A tyrosine on one helix of the target, a DUF4911 domain-containing protein from Nitrospinota, stood out among the small alanine and glycine residues of the site. The binder was a 116-residue nanobody (VHH). All structures and effects on binding given here came from prediction, with none measured in a laboratory.

Target: MQPPHTDSVQWILEVEPKDIAYIVGTFEAYDGLAVVRTLDPKRGHIELMITPDFESDVASVVEALSREIPVQILSR

Starting nanobody: QLQLVESGGGLVQAGGSLRLSCTASGSIYIMGWFRQGPGKEREFVAVISWERGSTYYVDSVKGRFTISRDNAKNTLYLQMNSLKSEDTAVYYCAAYDGRDLGYGYWGKGTRVTVSS

Here is the predicted structure of the unmutated complex.
Amino acid sequence: MQPPHTDSVQWILEVEPKDIAYIVGTFEAYDGLAVVRTLDPKRGHIELMITPDFESDVASVVEALSREIPVQILSR
Amino acid sequence: QLQLVESGGGLVQAGGSLRLSCTASGSIYIMGWFRQGPGKEREFVAVISWERGSTYYVDSVKGRFTISRDNAKNTLYLQMNSLKSEDTAVYYCAAYDGRDLGYGYWGKGTRVTVSS
């Protein structure tokens, strides 16, 4: 078993490139849920590094966003 | 139900400025601006966190637009400087009230026309 180097949980999302700023801005505005960064702006891939205690809250935010724009979870 | 009312749109010459306002009827966690140009899909412009005041902008408006809020008036602003014809759009205010994380409320929009 590898020793842990972080307690973060990684999610990769895919959105349309025009919606990257909305997703990134949303997670930047939600204090303490996740660290967000864009992995591939042309493909709309966004990484969320999530504190484990907040994973269910992130899921709720992603579900709410998916009612407004297309959001796909590529890995979680 | 959170209600949002935009104002401040109008006709302006390229290079000019406008300030948009959006008054909210209730509690806000995050507010932002979107726009829809003629024949285009609605696109994100800017967002602000209500308590902290953290902001984020789409690249095409950075340095020209400033989002801000007045917590006492429950009002969101968008200061638009150095306007270009491509900024012509209906501008929409949007908000999340914090109860349903990510739940969206939208205004009816205010029209901005930038003439050359």
């Amino acid at each position: 078993m590898q020793p842990p180097h972080t307690d973060s949980v990684q999610w990769i999302l895919e959105v349309e490139p025009k919606d990257i700023a909305y997703i990134v801005g949303t997670f930047e505005a939600y204090d303490g849920l996740a660290v967000v960064r864009t992995l591939d702006p042309k493909r709309g891939h966004i990484e969320l590094m999530i504190t484990p205690d907040f994973e269910s809250d992130v899921a709720s935010v992603v579900e709410a966003l998916s009612r407004e724009i297309p959001v796909q979870i590529l890995s979680r | 139900q959170l209600q949002l009312v935009e104002s401040g749109g109008g006709l302006v010459q390229a290079g000019g400025s406008l300030r948009l306002s959006c008054t909210a009827s209730g509690s806000i966690y995050i507010m932002g601006w979107f726009r829809q140009g003629p024949g285009k899909e609605r696109e994100f412009v800017a967002v602000i966190s209500w308590e902290r005041g953290s902001t984020y902008y789409v690249d095409s408006v950075k340095g020209r637009f400033t989002i801000s809020r007045d917590n006492a008036k429950n009002t969101l602003y968008l200061q638009m400087n150095s306007l270009k014809s491509e900024d012509t759009a209906v501008y929409y205010c949007a908000a999340y009230d914090g109860r349903d994380l990510g739940y969206g409320y939208w205004g009816k929009g205010t029209r901005v026309t930038v003439s050359s």

Numbering is sequential along each chain and follows no antibody scheme.

## Candidate 1

R52P, Y96F and Y103N changed the starting design's Arg52, salt-bridged to target Asp31; Tyr96, which grazed target Tyr30; and Tyr103, which grazed target Ala64 and Glu68. Benchmarked against the start, the variant ranked about equally for predicted binding and was not kept. It docked differently, with Phe96 against target Val24 and Glu28 and backbone-bonded to target Thr38, perhaps offsetting the lost salt bridge.

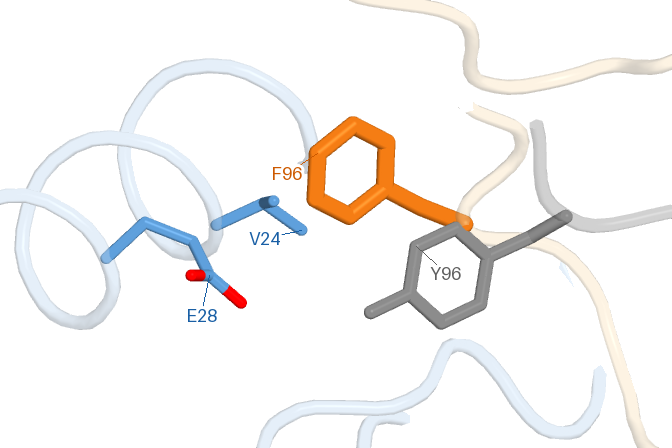
Y96F near target Val24 and Glu28, with the old binder overlaid on the new pose (old side chain gray, new orange, target blue). In every panel, a dashed line is a polar contact in that particular model; the text goes by what most predictions agree on, which may be fewer bonds.

## Candidate 2

Y29F, Y56V and Y96L replaced three binder tyrosines. Tyr29 touched target Tyr30 and hydrogen-bonded to the target's Asp31 backbone, while Tyr56 covered target Ala21, Val24 and Gly25. The swaps rendered the binder less potent in prediction. No reliable pose emerged, but valine may have covered that helix face poorly.

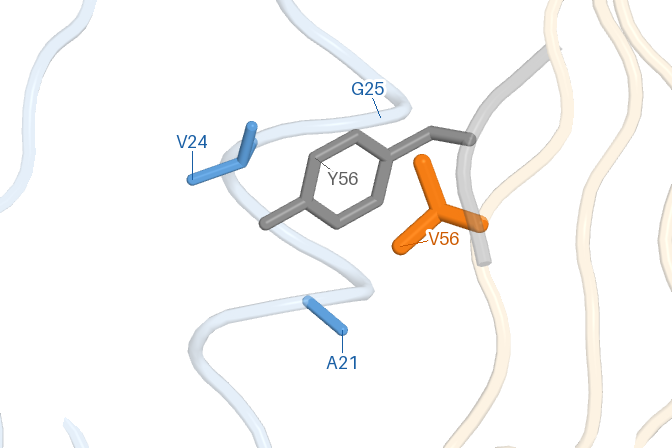
Y56V with target Ala21, Val24 and Gly25.

## Candidate 3

Y29F, I30G and E51S altered binder Tyr29 again, Ile30, which lay against target Ala29 and Tyr30, and Glu51, which had no lasting contact. With these in place, predicted binding fell. The docking was uncertain, though glycine plausibly gave up hydrophobic packing.

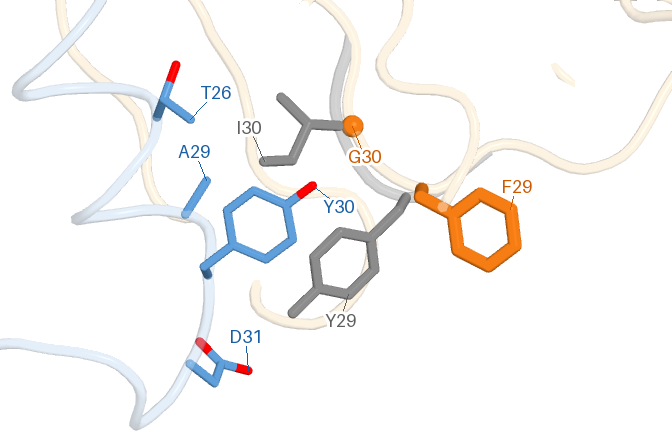
I30G and Y29F, overlaid on the earlier pose, near target Ala29 and Tyr30.

## Candidate 4

Y29I came with L101V and G104Y. Binder Leu101 rested on target Tyr30, Asp57 and Ser60, while Gly104 had no stable partner. The swaps weakened the modelled interaction, leaving no dependable structure to explain why.

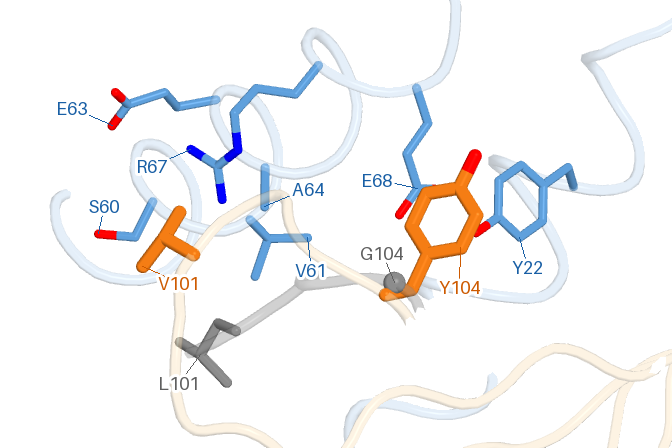
L101V and G104Y, overlaid on the earlier pose, near target Tyr22, Ser60 and Glu68.

## Candidate 5

I30F, R52E and L101G changed two binder residues touching target Tyr30 and the arginine paired with target Asp31. This variant's computed binding was weaker than that of the running best. Its placement was unresolved, but Glu52 may have repelled that aspartate.

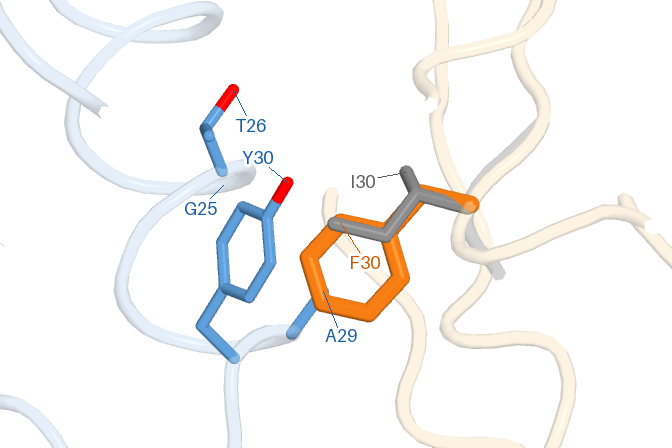
I30F, overlaid on the earlier pose, near target Ala29 and Tyr30.

## Candidate 6

D100G and G104K replaced two binder residues without lasting target contacts. Against the running best, the variant ranked higher for predicted binding, and both swaps were carried forward. Lys104 hydrogen-bonded to target Tyr22, while Gly100 remained unengaged. The new bond probably helped, as might shedding negative charge near an acidic surface.

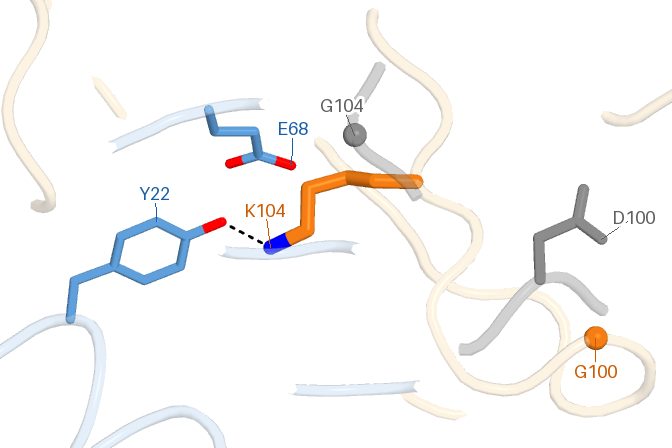
G104K and D100G with target Tyr22 and Glu68.

## Candidate 7

D97T, G98L and G100I changed three binder loop residues, none in steady contact with the target. They made the binder more potent in prediction and were kept. Ile100 settled against target Asp57, Leu98 brushed target Tyr30, and Thr97 found no partner. Added packing, a less floppy loop or the removal of another acid could each have contributed.

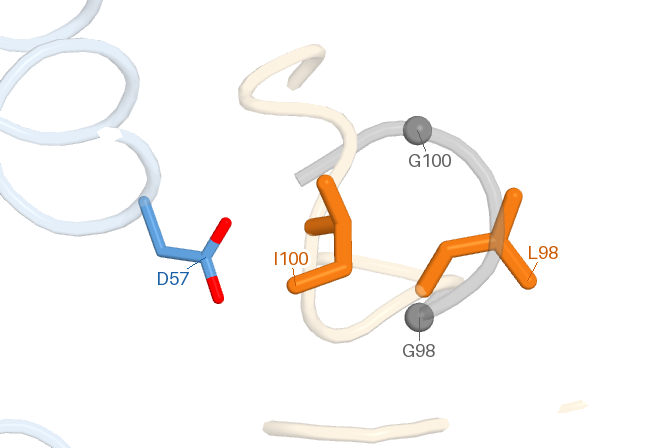
G100I and G98L with target Asp57, the old binder overlaid on the new pose.

## Candidate 8

I30L, R99S and I100D altered binder Ile30, on target Ala29 and Tyr30; Arg99, by now touching target Tyr30 and hydrogen-bonded to the target's Asp31 backbone; and Ile100, on target Asp57. With these in place, predicted binding fell sharply. Leu30 kept both contacts and binder Tyr56 gained target Glu28, but Ser99 and Asp100 were disengaged. Those lost loop contacts were a likely cause, perhaps compounded by repulsion from target Asp57.

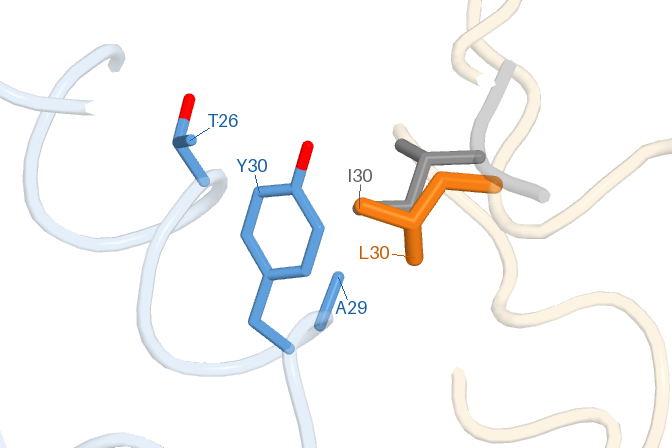
I30L with target Thr26, Ala29 and Tyr30.

## Candidate 9

I30L and I100D returned with K104L. Binder Lys104 by then had a salt bridge to target Glu68 besides its bond to target Tyr22. The combination greatly weakened the modelled interaction. No trustworthy pose resulted, but leucine's side chain could have supplied neither polar contact.

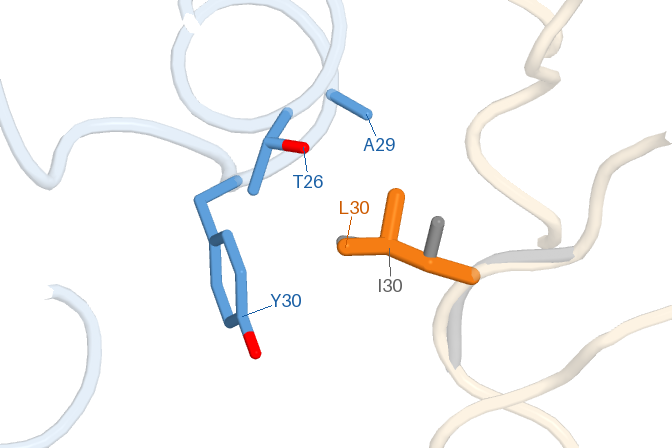
I30L, overlaid on the earlier pose, near target Ala29 and Tyr30.

## Candidate 10

I30L was paired with Y96K, at a binder tyrosine that lightly touched target Tyr22, Tyr30 and Glu68. Computed binding was far weaker than that of the running best. The docking was unsettled, so neither swap could be singled out.

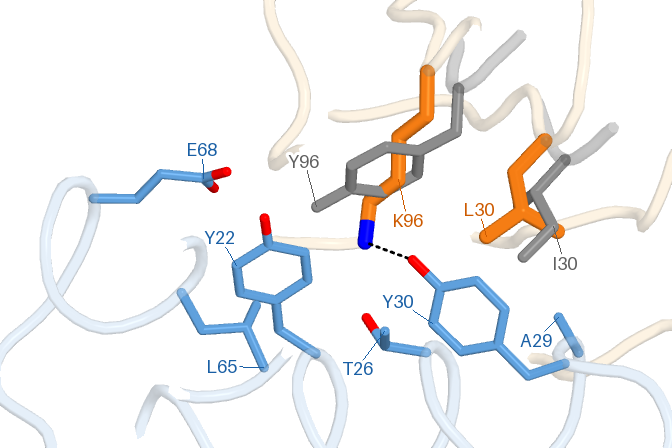
I30L and Y96K with target Tyr22, Tyr30 and Glu68.

## Candidate 11

I30M, Y96P and K104W changed the same two positions and the lysine bridging target Tyr22 and Glu68. Benchmarked against the running best, the variant ranked far lower for predicted binding, with no reliable pose. Proline may have distorted the loop's base, and tryptophan offered no charge.

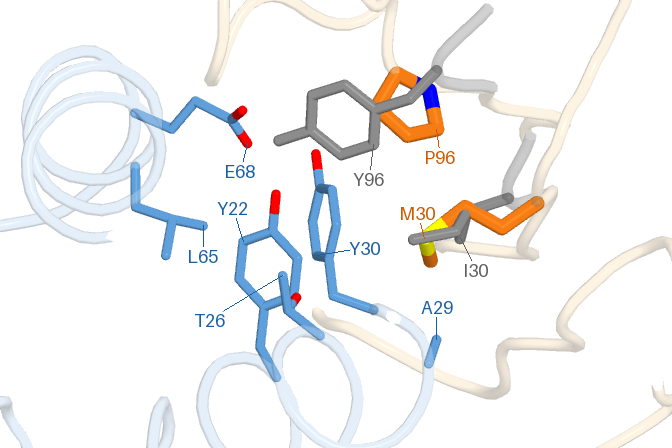
I30M and Y96P, overlaid on the earlier pose, near target Tyr22 and Tyr30.

## Candidate 12

Y29F, at a binder ring lying on target Tyr30, joined I30L and Y96K. The three rendered the binder less potent in prediction. Phe29 kept its contact, Leu30 held target Ala29 but lost target Tyr30, and Lys96 only skimmed the surface. Binder Glu41 also approached target Glu16, so thinner packing and repulsion may both have mattered.

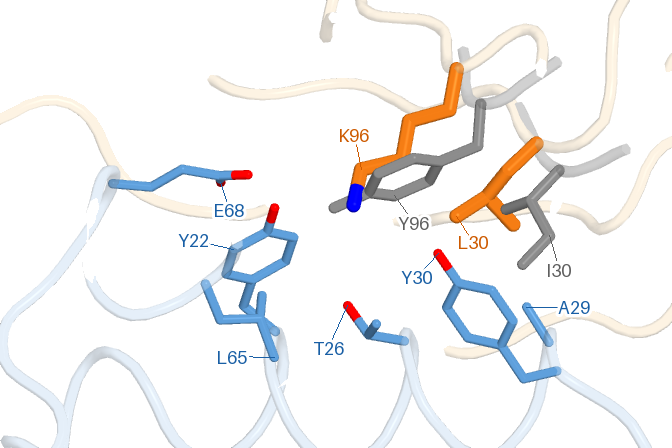
I30L and Y96K with target Ala29, Tyr30 and Glu68.

## Candidate 13

V47Y, S49G and R99H altered binder Val47, on target Gly25 and Ala29; Ser49, also on that alanine; and Arg99, at target Tyr30 and Asp31. With these in place, predicted binding dropped steeply. The pose was uncertain, though tyrosine may have crowded the target helix.

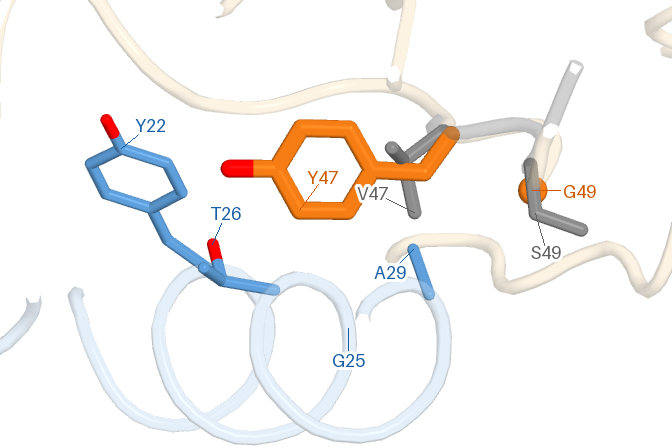
V47Y and S49G, overlaid on the earlier pose, near target Gly25 and Ala29.

## Candidate 14

Y29F and Y96R replaced one binder tyrosine resting on target Tyr30 and another grazing it. The pair weakened the modelled interaction. Yet Phe29 kept its packing, and Arg96 gained a hydrogen bond to target Tyr22 and a salt bridge to target Glu68. The contacts did not explain the decline.

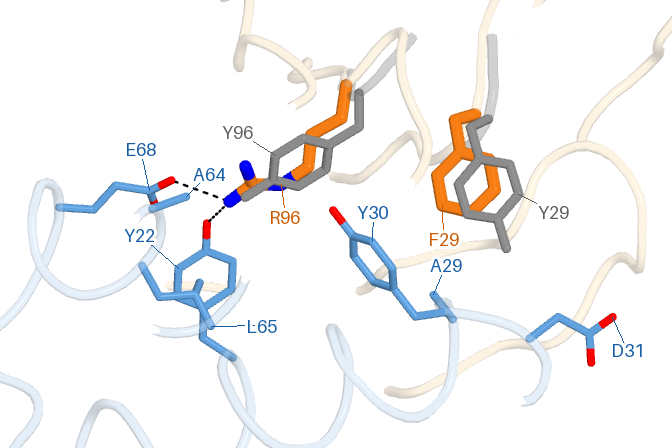
Y96R and Y29F with target Tyr22, Tyr30 and Glu68.

## Candidate 15

S49F and K104R changed the binder's serine on target Ala29 and its lysine at target Tyr22 and Glu68. Expected binding was much weaker than that of the running best, with no dependable docking. Arginine preserved the charge, so its shape or the bulk of Phe49 may have been responsible.

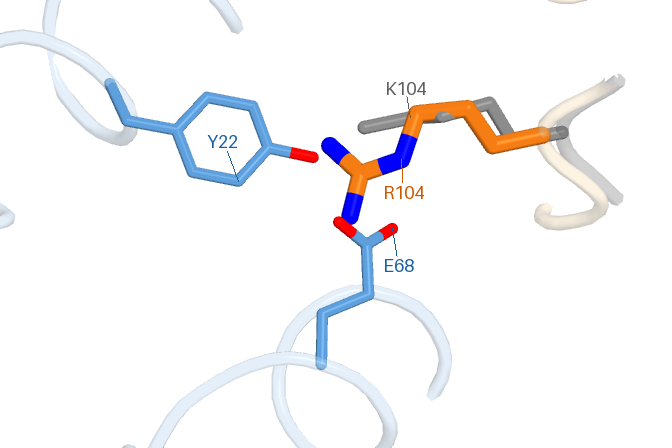
K104R, overlaid on the earlier pose, near target Tyr22 and Glu68.

## Candidate 16

V47Y, S49F and K104W put aromatics at two binder positions touching target Ala29 and one paired with target Glu68. The variant ranked far below the running best for predicted binding. It could not be placed reliably, but crowding and a lost salt bridge were plausible causes.

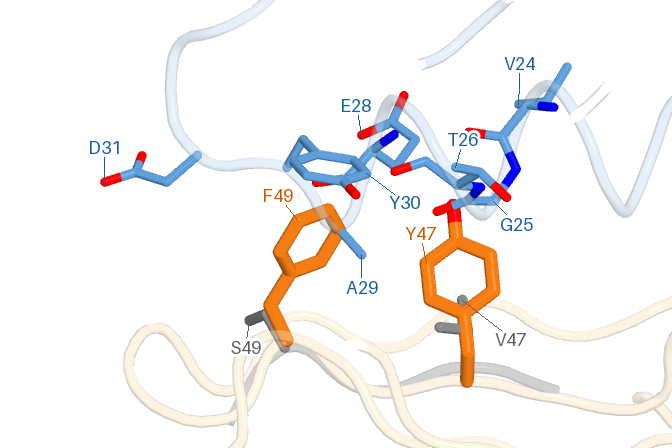
V47Y and S49F, overlaid on the earlier pose, near target Gly25, Glu28 and Ala29.

## Candidate 17

Y29F, Y96K and I100G replaced two binder tyrosines near target Tyr30 and the isoleucine on target Asp57. They left the binder much less potent in prediction. No clear pose emerged, though the loss of nonpolar surface may have contributed.

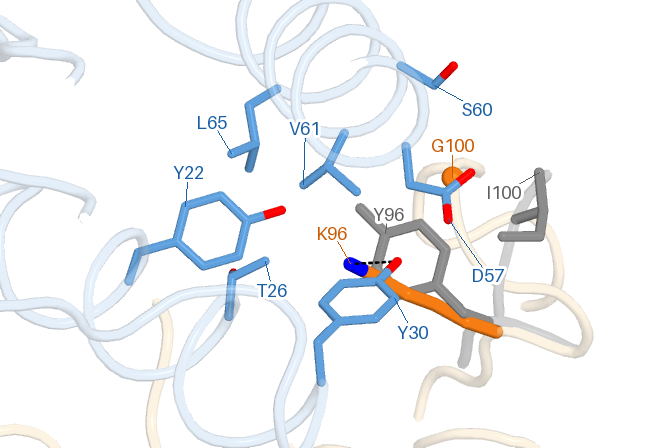
Y96K and I100G with target Tyr22, Tyr30 and Asp57.

## Candidate 18

I30L, S49G and K104L altered two binder contacts with target Ala29 and the link to target Tyr22 and Glu68. With these in place, predicted binding fell heavily. The docking was unresolved, leaving the missing lysine as one possible reason.

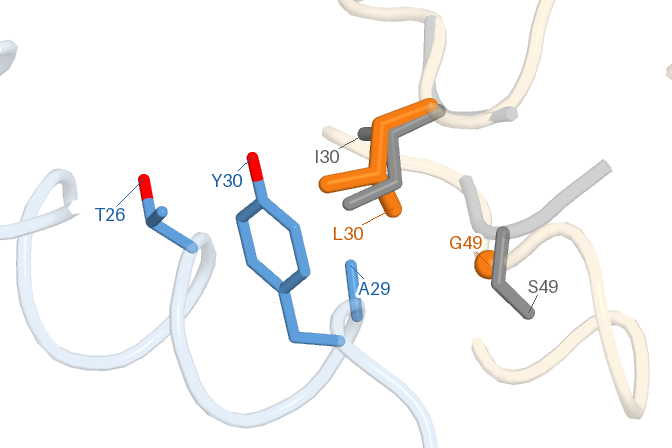
I30L and S49G, overlaid on the earlier pose, near target Thr26, Ala29 and Tyr30.

## Candidate 19

Y29F, S49I and Y103E changed binder Tyr29, on target Tyr30; Ser49, on target Ala29; and Tyr103, by then without a steady partner. Together they strengthened the modelled interaction and were kept.

The pose shifted. Phe29 touched target Ala29 and Tyr30, Ile49 lay on that alanine, and Glu103 stayed unengaged. Binder Ile30 traded target Tyr30 for Thr26, and Val47 lost target Gly25 but gained target Tyr22. Binder Arg52 hydrogen-bonded to the target's Glu28 backbone, while Glu41 lost its salt bridge to target Lys18. A more hydrophobic enclosure of target Ala29 may explain the gain, though no swap was tested alone.

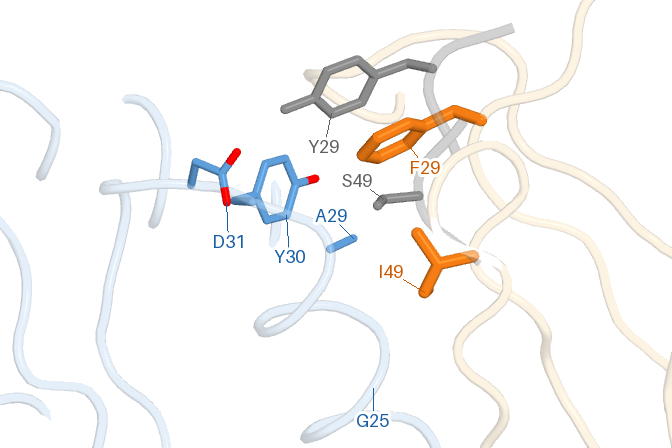
Y29F and S49I with target Gly25, Ala29, Tyr30 and Asp31.

## The final design

Candidate 19 was the overall best, ranking far above the start for predicted binding. It carried Y29F, S49I, D97T, G98L, D100I, Y103E and G104K.

Final nanobody: QLQLVESGGGLVQAGGSLRLSCTASGSIFIMGWFRQGPGKEREFVAVIIWERGSTYYVDSVKGRFTISRDNAKNTLYLQMNSLKSEDTAVYYCAAYTLRILGEKYWGKGTRVTVSS

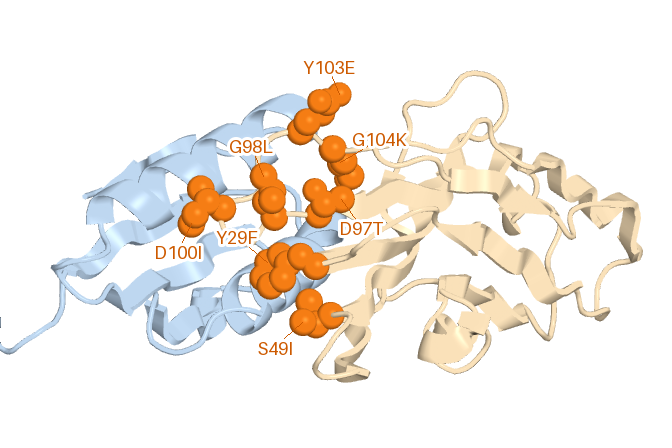
The final complex, target pale blue and binder pale orange, with side chains that differ from the start as orange spheres.

## What the target wanted

The predictions favored hydrophobic cover for the target helix. Binder Phe34, Phe44 and Val47 met target Tyr22, Tyr56 lay across target Ala21, Gly25 and Glu28, and Phe29, Ile30 and Ile49 surrounded target Ala29. Binder Arg99 and Leu101 extended the packing to target Tyr30 and Ala64, respectively.

They also favored well-placed polar groups: binder Lys104 linking target Tyr22 and Glu68, Tyr96 hydrogen-bonding to that glutamate, and Arg52 pairing with target Asp31. Positive charge alone was not enough, since every candidate with lysine or arginine at binder position 96 ranked lower.

Disfavored binders replaced Ile30, Arg99 or Lys104, or carried tyrosine at 47, glycine or phenylalanine at 49, or aspartate in place of Ile100. Because swaps always came in groups, these cautions rest on combinations: Y29F appeared in several lower-ranked candidates as well as in the best.